# Tuning a nanobody against LSm6

The target was the U6 snRNA-associated Sm-like protein LSm6.

Target sequence: MAEQEAAPAAPIGSPSDFLKNTVGQLVSVRLNSGVDYRGILSCLDAYLNIAMEQTEEVVNGQVRNRYGDSFIRGNNVLYISKVTTS

Starting nanobody, numbered sequentially along the chain: EVQLVESGGGLVQPGRSLTLSCAASGFIFNVKEVGWYRQAPGKQRELVAAILKTIPLFADSVKGRFTISRDNAKNSIYLQMNSLRPEDTALYYCAIVILYGPGPYDGPSDMYWGQGTQVTVSS

This is the structural model for those sequences.
Amino acid sequence: MAEQEAAPAAPIGSPSDFLKNTVGQLVSVRLNSGVDYRGILSCLDAYLNIAMEQTEEVVNGQVRNRYGDSFIRGNNVLYISKVTTS
Amino acid sequence: EVQLVESGGGLVQPGRSLTLSCAASGFIFNVKEVGWYRQAPGKQRELVAAILKTIPLFADSVKGRFTISRDNAKNSIYLQMNSLRPEDTALYYCAIVILYGPGPYDGPSDMYWGQGTQVTVSS
Repeated sequence: MAEQEAAPAAPIGSPSDFLKNTVGQLVSVRLNSGVDYRGILSCLDAYLNIAMEQTEEVVNGQVRNRYGDSFIRGNNVLYISKVTTS
Repeated sequence: EVQLVESGGGLVQPGRSLTLSCAASGFIFNVKEVGWYRQAPGKQRELVAAILKTIPLFADSVKGRFTISRDNAKNSIYLQMNSLRPEDTALYYCAIVILYGPGPYDGPSDMYWGQGTQVTVSS
């Protein structure tokens, strides 16, 4: 099954595969509090806790704080998205 | 054995909304992840939205416009699509990932796909 894809792209993976392939890229994590944390995804553990680097706290489109390395417990996460930069 | 059937697609004008549904049947147990993918003509299938255990994940192009939900009692997965744009036009596929047995989240799993429902956004 791993080589079933006939197109030139990589095989279509699971949602977990997509997120793991995003390691090293910019992500946005919205917390249940309504705060956005934006930073480089560095690690995702088996409990879906998130480690990030160069993390910025963003509120109403404006950076409020910068934290460097951060750890976000999965149960505080409202959603995650990959950030497409221009 | 496991079957997924998508519904709710159609032709709509830009700015309007649609709700896609995905009904799962067969022996459904220990669903690890659910997701919606889409494939526009001439393009590769891409992830649109997913729920990884309890955490929603969105493609950047749809975040803030789409939401995803899951009803375990009905074995159904929903994609609410708001503020639709012509670039959202695609064949939308539902998928689920089922873990083998009671092992850890990152244990062996299988992924199952539906046949797709067409969404066309055009004025």

All structures here were predicted, and the binding outcomes were computed from them rather than measured.

## Trial 1: L52I+V97T

L52I+V97T, applied to the starting binder, yielded a looser predicted binder. Binder Leu52, in CDR2, had rested against target Pro15, Ser16 and Leu19, while binder Val97 only grazed target Ser14 and Pro15. The variant could not be placed reliably, so its contacts were unknown. Isoleucine branches closer to the backbone than leucine and may have fitted this helical patch poorly, although the polar threonine could also have contributed.

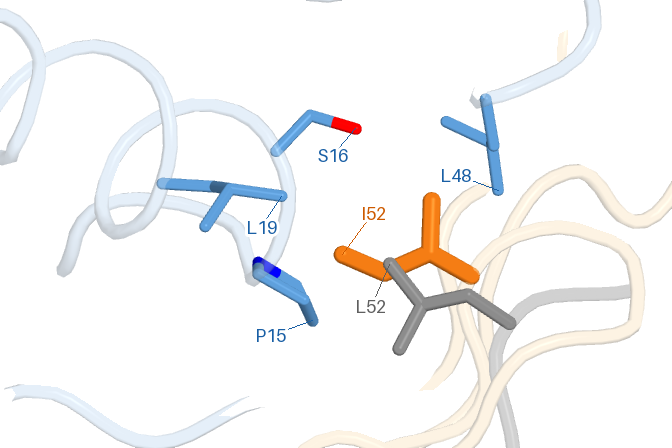
L52I beside target Pro15, Ser16, Leu19 and Leu48, with the old side chain gray, the new one orange and target residues blue. Only one of the repeated predictions is pictured each time, with dashes for its possible hydrogen bonds; the discussion ignores those that don't recur across predictions.

## Trial 2: L52K+I55M

Relative to the running best, still the starting design, L52K+I55M was predicted to bind worse. Binder Ile55 had occupied a hydrophobic patch formed by target Leu48, Gly74, Val77 and Ile80. No dependable complex emerged. Plausibly, lysine brought a charge too near target Leu19, or flexible methionine filled the patch less snugly.

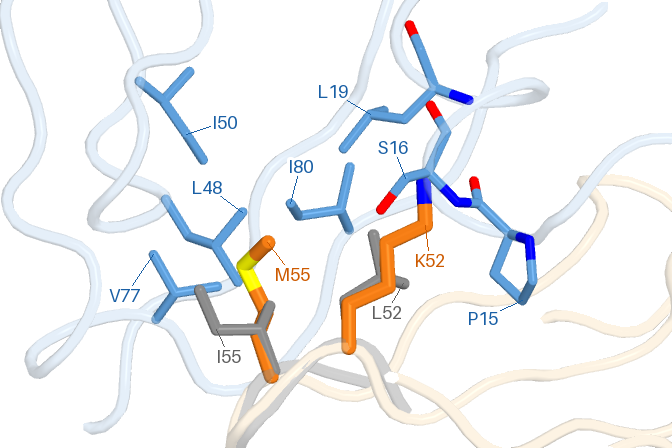
L52K+I55M overlaid on the earlier pose, near target Pro15, Ser16, Leu19, Leu48, Val77 and Ile80.

## Trial 3: E33D+V34I

Predicted binding under E33D+V34I was impaired. Binder Glu33, in CDR1, had hydrogen-bonded to both the backbone and side chain of target Ser16, whereas binder Val34 scarcely reached target Pro15. The new arrangement was uncertain. Aspartate keeps the charge but is one carbon shorter, so it may have fallen short of those bonds.

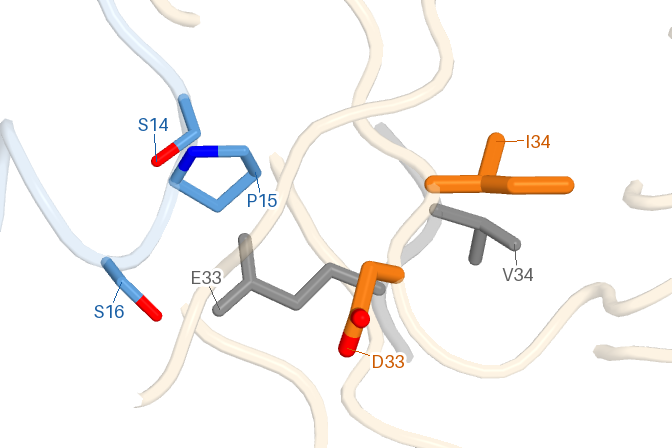
E33D+V34I overlaid on the earlier pose, beside target Ser14, Pro15 and Ser16.

## Trial 4: K53W+I55F

For K53W+I55F, the computed result was a loss of binding relative to the running best. Binder Lys53 had only brushed target Leu48, part of the patch holding binder Ile55. Two aromatic side chains may have crowded this area, though the model gave no trustworthy placement to confirm it.

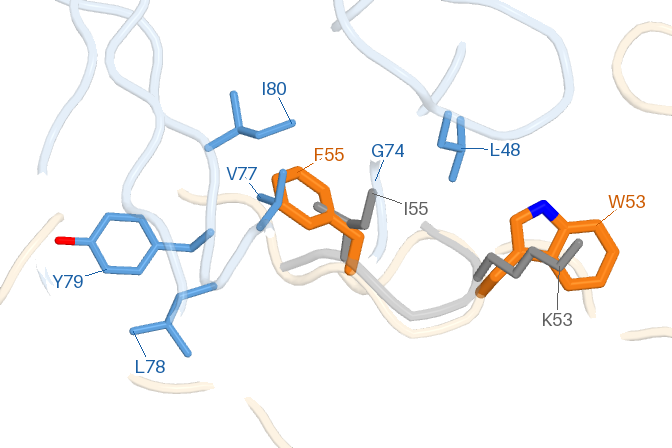
K53W+I55F overlaid on the earlier pose, near target Leu48, Gly74, Val77 and Ile80.

## Trial 5: I55T+F58Y

What I55T+F58Y did to predicted binding was reduce it. Binder Phe58 had lain against target Tyr79 and shared a backbone hydrogen bond with target Ile80. The variant's contacts were unresolved. Threonine at binder position 55 offered less hydrocarbon and a hydroxyl to a greasy patch, a plausible cost that this pair could not isolate.

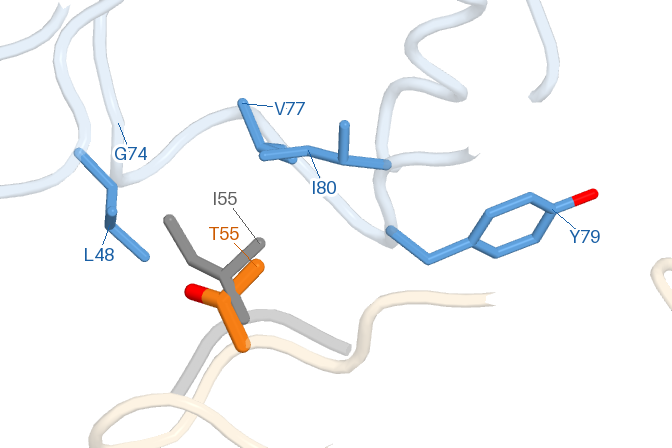
I55T among target Leu48, Gly74, Val77, Tyr79 and Ile80.

## Trial 6: K53M+F58L

Consider K53M+F58L. It left predicted binding about the same, and the starting design remained the running best. Binder Met53 met target Leu48 more fully than lysine had, and binder Lys63 gained contact with target Tyr79. Binder Leu58 kept both the contact with target Tyr79 and the backbone bond to target Ile80, so neither appeared to require an aromatic ring.

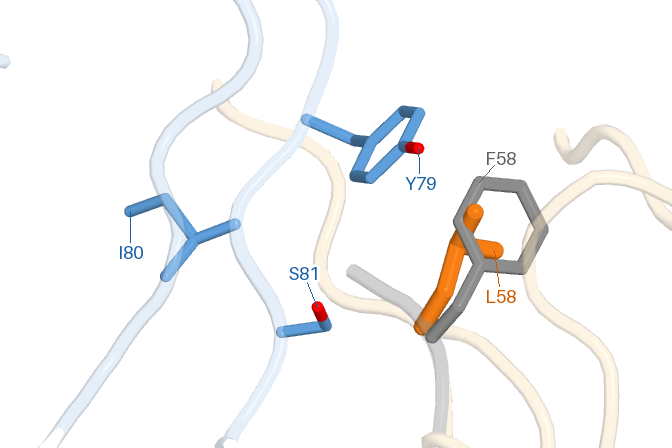
F58L beside target Tyr79, Ile80 and Ser81.

## Trial 7: I55T+V97F

I55T+V97F yielded a binder expected to hold the target more loosely. No clear binding geometry emerged. A second loss involving threonine strengthened the suspicion that target Leu48, Val77 and Ile80 needed a nonpolar partner. However, phenylalanine also added considerable bulk where binder Val97 had skimmed target Ser14 and Pro15.

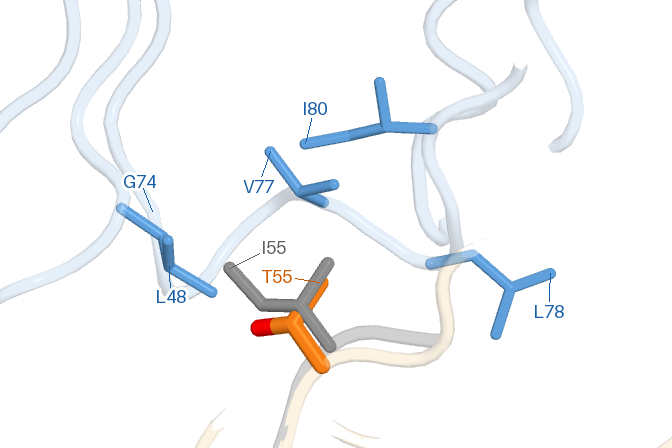
I55T among target Leu48, Gly74, Val77, Leu78 and Ile80.

## Trial 8: P56L+F58Y

Relative to the running best, P56L+F58Y was predicted to bind better, and both substitutions were carried forward. Binder Pro56 had contacted target Leu78 and Tyr79 and made a backbone hydrogen bond with target Ile80. Leucine kept these and added a backbone bond with target Leu78. Proline lacks an amide hydrogen, so replacing it probably allowed fuller pairing with the target strand.

Binder Tyr58 lost its predecessor's strand contacts and only grazed target Ile80 and Ser81, while binder Asp106 gained contact with target Ala46. The contacts pointed toward P56L, but it was not tested alone.

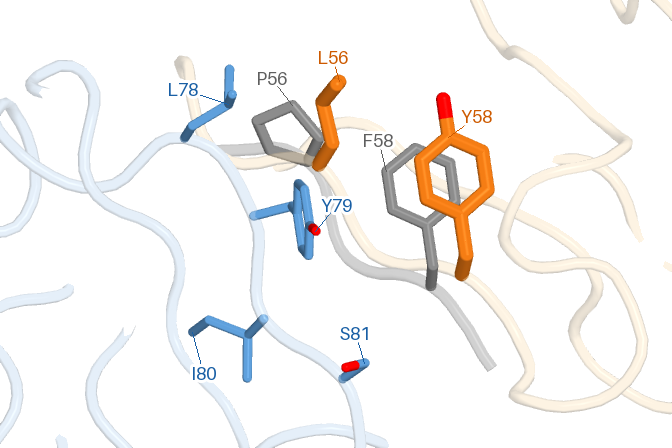
P56L+F58Y beside target Leu78, Tyr79, Ile80 and Ser81.

## Trial 9: E33V+D106N

Modelled binding under E33V+D106N was severely impaired. The complex was too uncertain to read, but valine's side chain could not have reproduced the hydrogen bonds from binder Glu33 to target Ser16. Binder Asp106, next to target Ala46, lost its charge at the same time, which may have added to the damage.

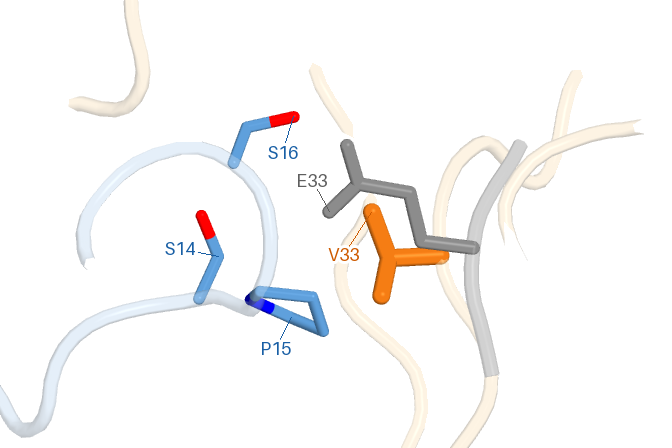
E33V overlaid on the earlier pose, beside target Ser14, Pro15 and Ser16.

## Trial 10: L52G+I55F

For L52G+I55F, the result was a large predicted loss relative to the running best. Glycine removed the binder side chain that had covered target Pro15 and Ser16, while phenylalanine again enlarged binder position 55. A gap beside an overfilled patch was a reasonable guess, since the variant had no reliable placement.

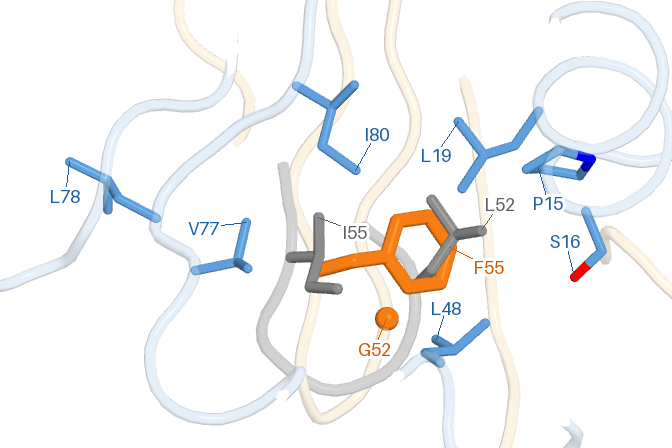
L52G+I55F overlaid on the earlier pose, near target Pro15, Ser16, Leu48, Val77 and Ile80.

## Trial 11: I55L+L56V

What I55L+L56V did to computed binding was weaken it. Binder Leu55 retained target Leu48, Val77 and Ile80 but lost Gly74. Binder Val56 lost both packing and the backbone bond with target Leu78, and binder Leu47 left target Pro15.

Binder Tyr58 recovered the strand contacts and binder Asp60 bonded to the backbone of target Thr84, evidently without compensating. Both substitutions preserved hydrophobicity, suggesting that side-chain shape mattered too.

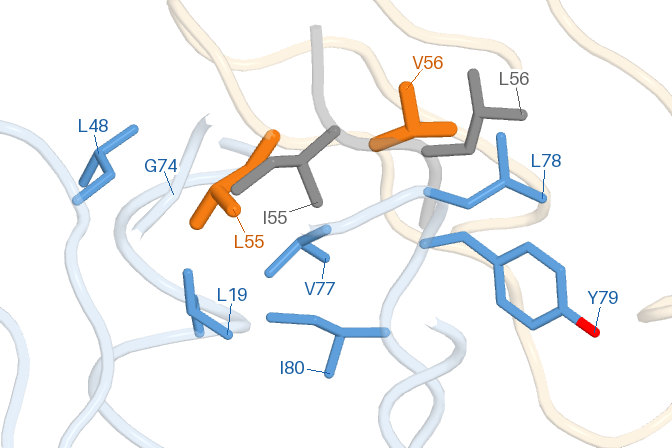
I55L+L56V near target Leu48, Gly74, Val77, Leu78, Tyr79 and Ile80.

## Trial 12: L57Q+D106I

Take L57Q+D106I. It hurt predicted binding badly. Binder Leu57 had bridged target Leu19 and Ile80, linking helix and strand through nonpolar contact. The new contacts could not be established. Burying glutamine's amide there may have been costly, as may replacing binder Asp106 with a hydrophobic residue.

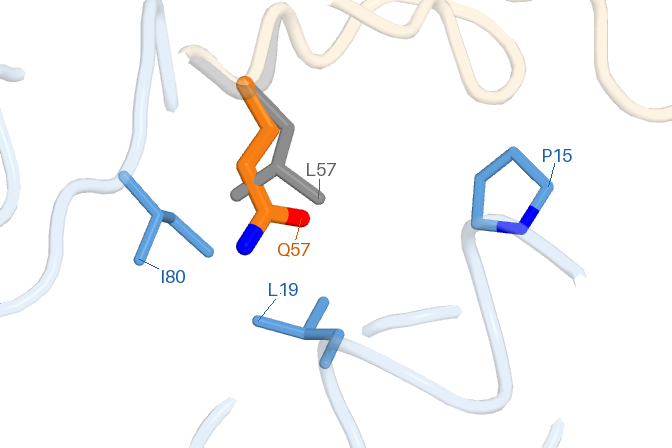
L57Q overlaid on the earlier pose, near target Pro15, Leu19 and Ile80.

## Trial 13: L56T+L99A

L56T+L99A, applied to the running best, yielded a far looser predicted binder. Binder Leu56 had lain along target Leu78 and Tyr79, whereas binder Leu99 had no consistent target contact. The variant's position was unresolved. Threonine, like valine, is short and branches near the backbone, so it may have covered that stretch poorly.

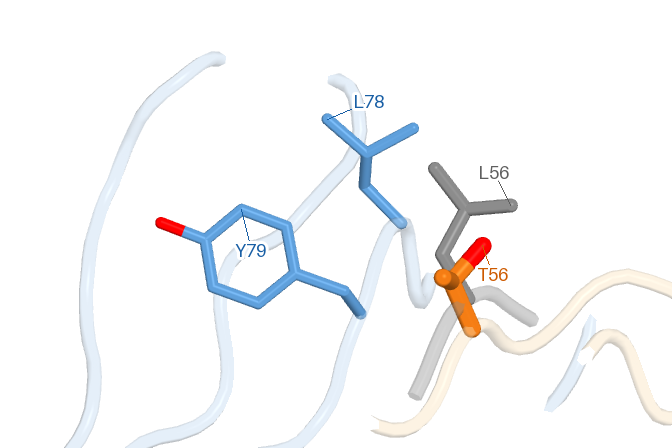
L56T beside target Leu78 and Tyr79.

## Trial 14: L57I+Y105W

Compared with the running best, L57I+Y105W was expected to bind better, and both substitutions were kept. Binder Tyr105, in CDR3, had contacted only target Leu48. Tryptophan reached target Ser16, Lys20 and Leu44 as well, and hydrogen-bonded to the Ser16 backbone. Its broad ring system plausibly suited a surface spanning helix and strand.

Binder position 57 exchanged target Ile80 for Pro15 and Phe18 while keeping Leu19. Binder Tyr58 regained its strand contacts, and binder Asp60 bonded to the backbone of target Thr84. Meanwhile, binder Leu47 and Leu52 lost target Pro15, and binder Ile55 lost target Gly74. The credit belonged to the pair.

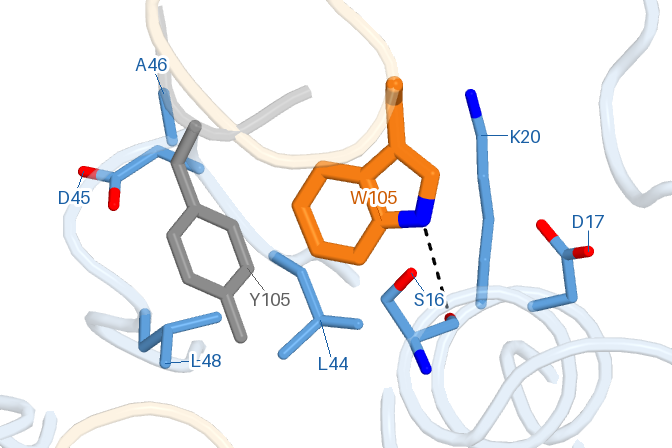
Y105W with the old binder overlaid on the new pose, near target Ser16, Lys20, Leu44 and Leu48.

## Trial 15: V97P+P104R

Predicted binding under V97P+P104R was greatly impaired. Binder Pro97 kept valine's contact with target Ser14, and binder Arg104 lost only proline's glancing approach to target Ser16 and Ala46. Binder Met111 left target Gly13, but binder Glu33 and Leu52 gained contacts. These changes did not explain so large a loss; removing one proline and adding another may have disturbed CDR3.

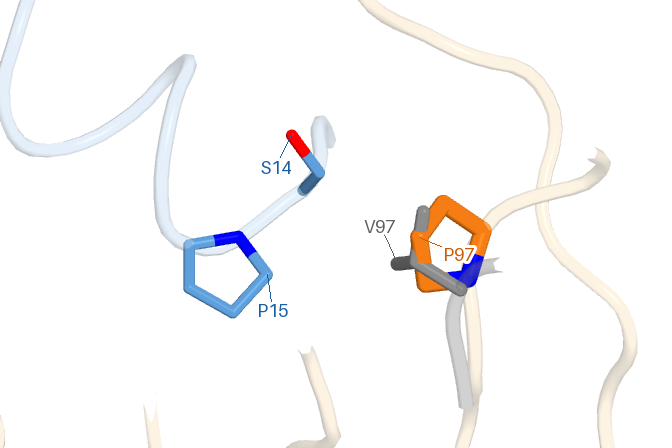
V97P beside target Ser14 and Pro15.

## Trial 16: E33G+Y58S

For E33G+Y58S, the computed result was a steep drop in binding. Glycine deleted the binder side chain that bonded to target Ser16, and serine removed the ring lying against target Tyr79. Either could have mattered, and no credible complex was available to separate them.

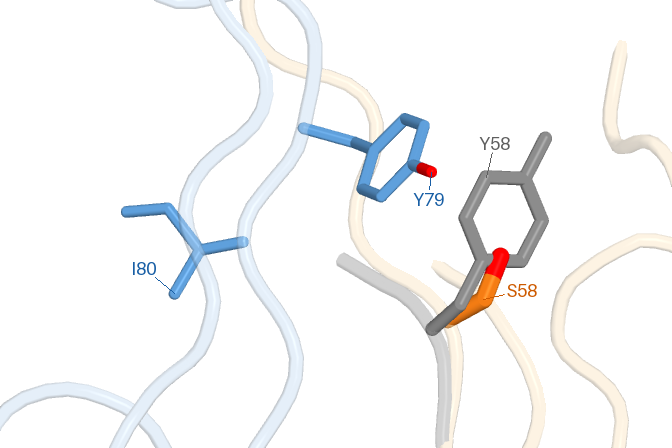
Y58S overlaid on the earlier pose, beside target Tyr79 and Ile80.

## Trial 17: I55W+I57W

What I55W+I57W did to modelled binding was reduce it sharply. Binder Ile55 had nestled against target Leu48, Val77 and Ile80, and binder Ile57 against target Pro15, Phe18 and Leu19. The variant could not be positioned with confidence. Two tryptophans probably demanded more room than these sites offered.

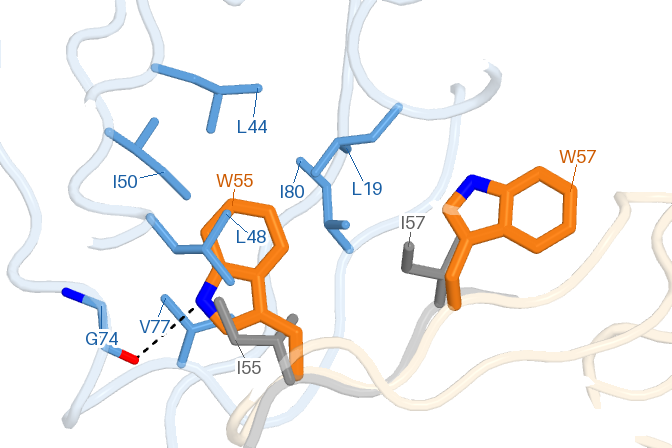
I55W+I57W near target Leu19, Leu44, Leu48, Val77 and Ile80.

## Trial 18: E33N+W105E

Now consider E33N+W105E. It hurt predicted binding greatly. Binder Glu33 and Trp105 had both hydrogen-bonded to target Ser16, so that residue's two bonding partners changed together. The resulting geometry was uncertain. Asparagine may have lacked the reach or charge, while glutamate seemed ill suited to target Leu44 and Leu48.

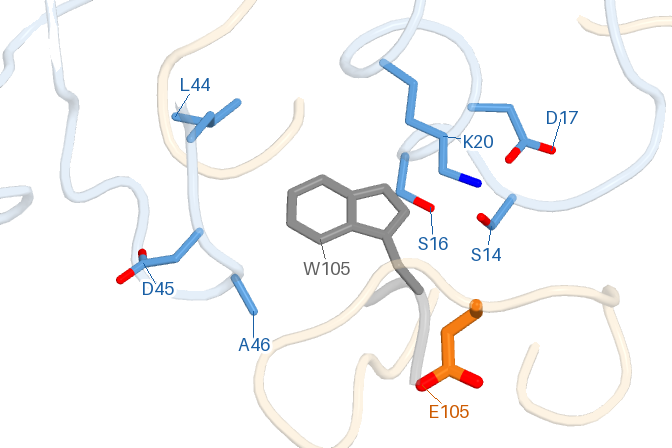
W105E near target Ser16, Asp17, Lys20, Leu44 and Asp45.

## Trial 19: L99A+Y100R

L99A+Y100R yielded a tighter predicted binder, and both substitutions were kept. Neither CDR3 position touched the target consistently before or after, and binder Ile57 lost target Leu19, so the contacts did not explain the gain. An indirect effect on loop shape was possible. L99A had also appeared in trial 13, making L56T the likelier cause of that loss, although the backgrounds differed.

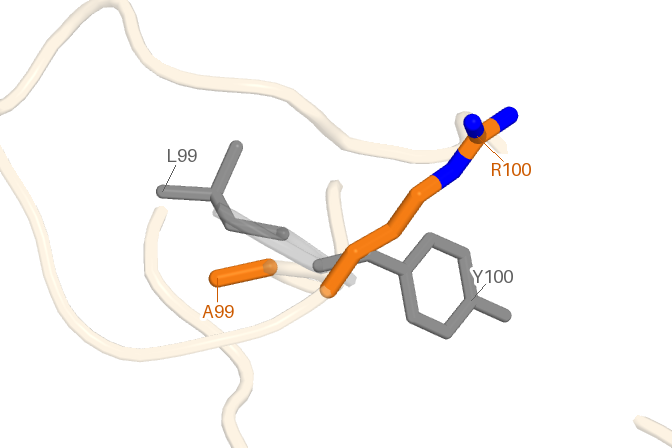
L99A+Y100R, with no target residue close enough to be drawn.

## The best design

The design from trial 19 was the overall best, carrying P56L+L57I+F58Y+L99A+Y100R+Y105W. It was predicted to bind far better than the start, with moderate confidence in its modelled interface.

Final sequence: EVQLVESGGGLVQPGRSLTLSCAASGFIFNVKEVGWYRQAPGKQRELVAAILKTILIYADSVKGRFTISRDNAKNSIYLQMNSLRPEDTALYYCAIVIARGPGPWDGPSDMYWGQGTQVTVSS

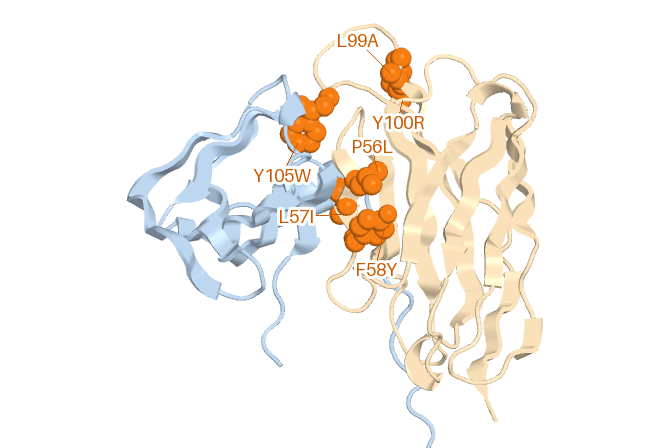
The final complex, with the target pale blue, the binder pale orange and side chains differing from the start as orange spheres.

## What LSm6 wants from a binder

The predictions favored a CDR2 that paired with the target strand from Leu78 to Ile80. Leucine at binder position 56 supplied both backbone bonding and nonpolar coverage, while phenylalanine, leucine or tyrosine at 58 could each meet target Tyr79. Binder Leu52 and Ile55 provided medium-sized hydrophobic side chains around target Leu48, and every pair that altered either fared worse.

At the target helix, the predictions favored binder Glu33 for hydrogen bonds to target Ser16, and a large aromatic residue at binder position 105. In the final model, that tryptophan also bonded to the backbone of target Asp45, and binder Asp106 formed a salt bridge with target Lys20. Framework contacts were never varied: binder Tyr37, Arg45 and Trp113 surrounded target Ile12, while binder Asp60 and Lys63 bonded to target Thr84 and Ser81, respectively.

The predictions argued against shortening binder Glu33, placing polar or aromatic residues at binder position 55, using valine or threonine at 56, putting glutamine or tryptophan at 57, and combining V97P with P104R. Because substitutions always came in pairs, each single-position preference remained an inference.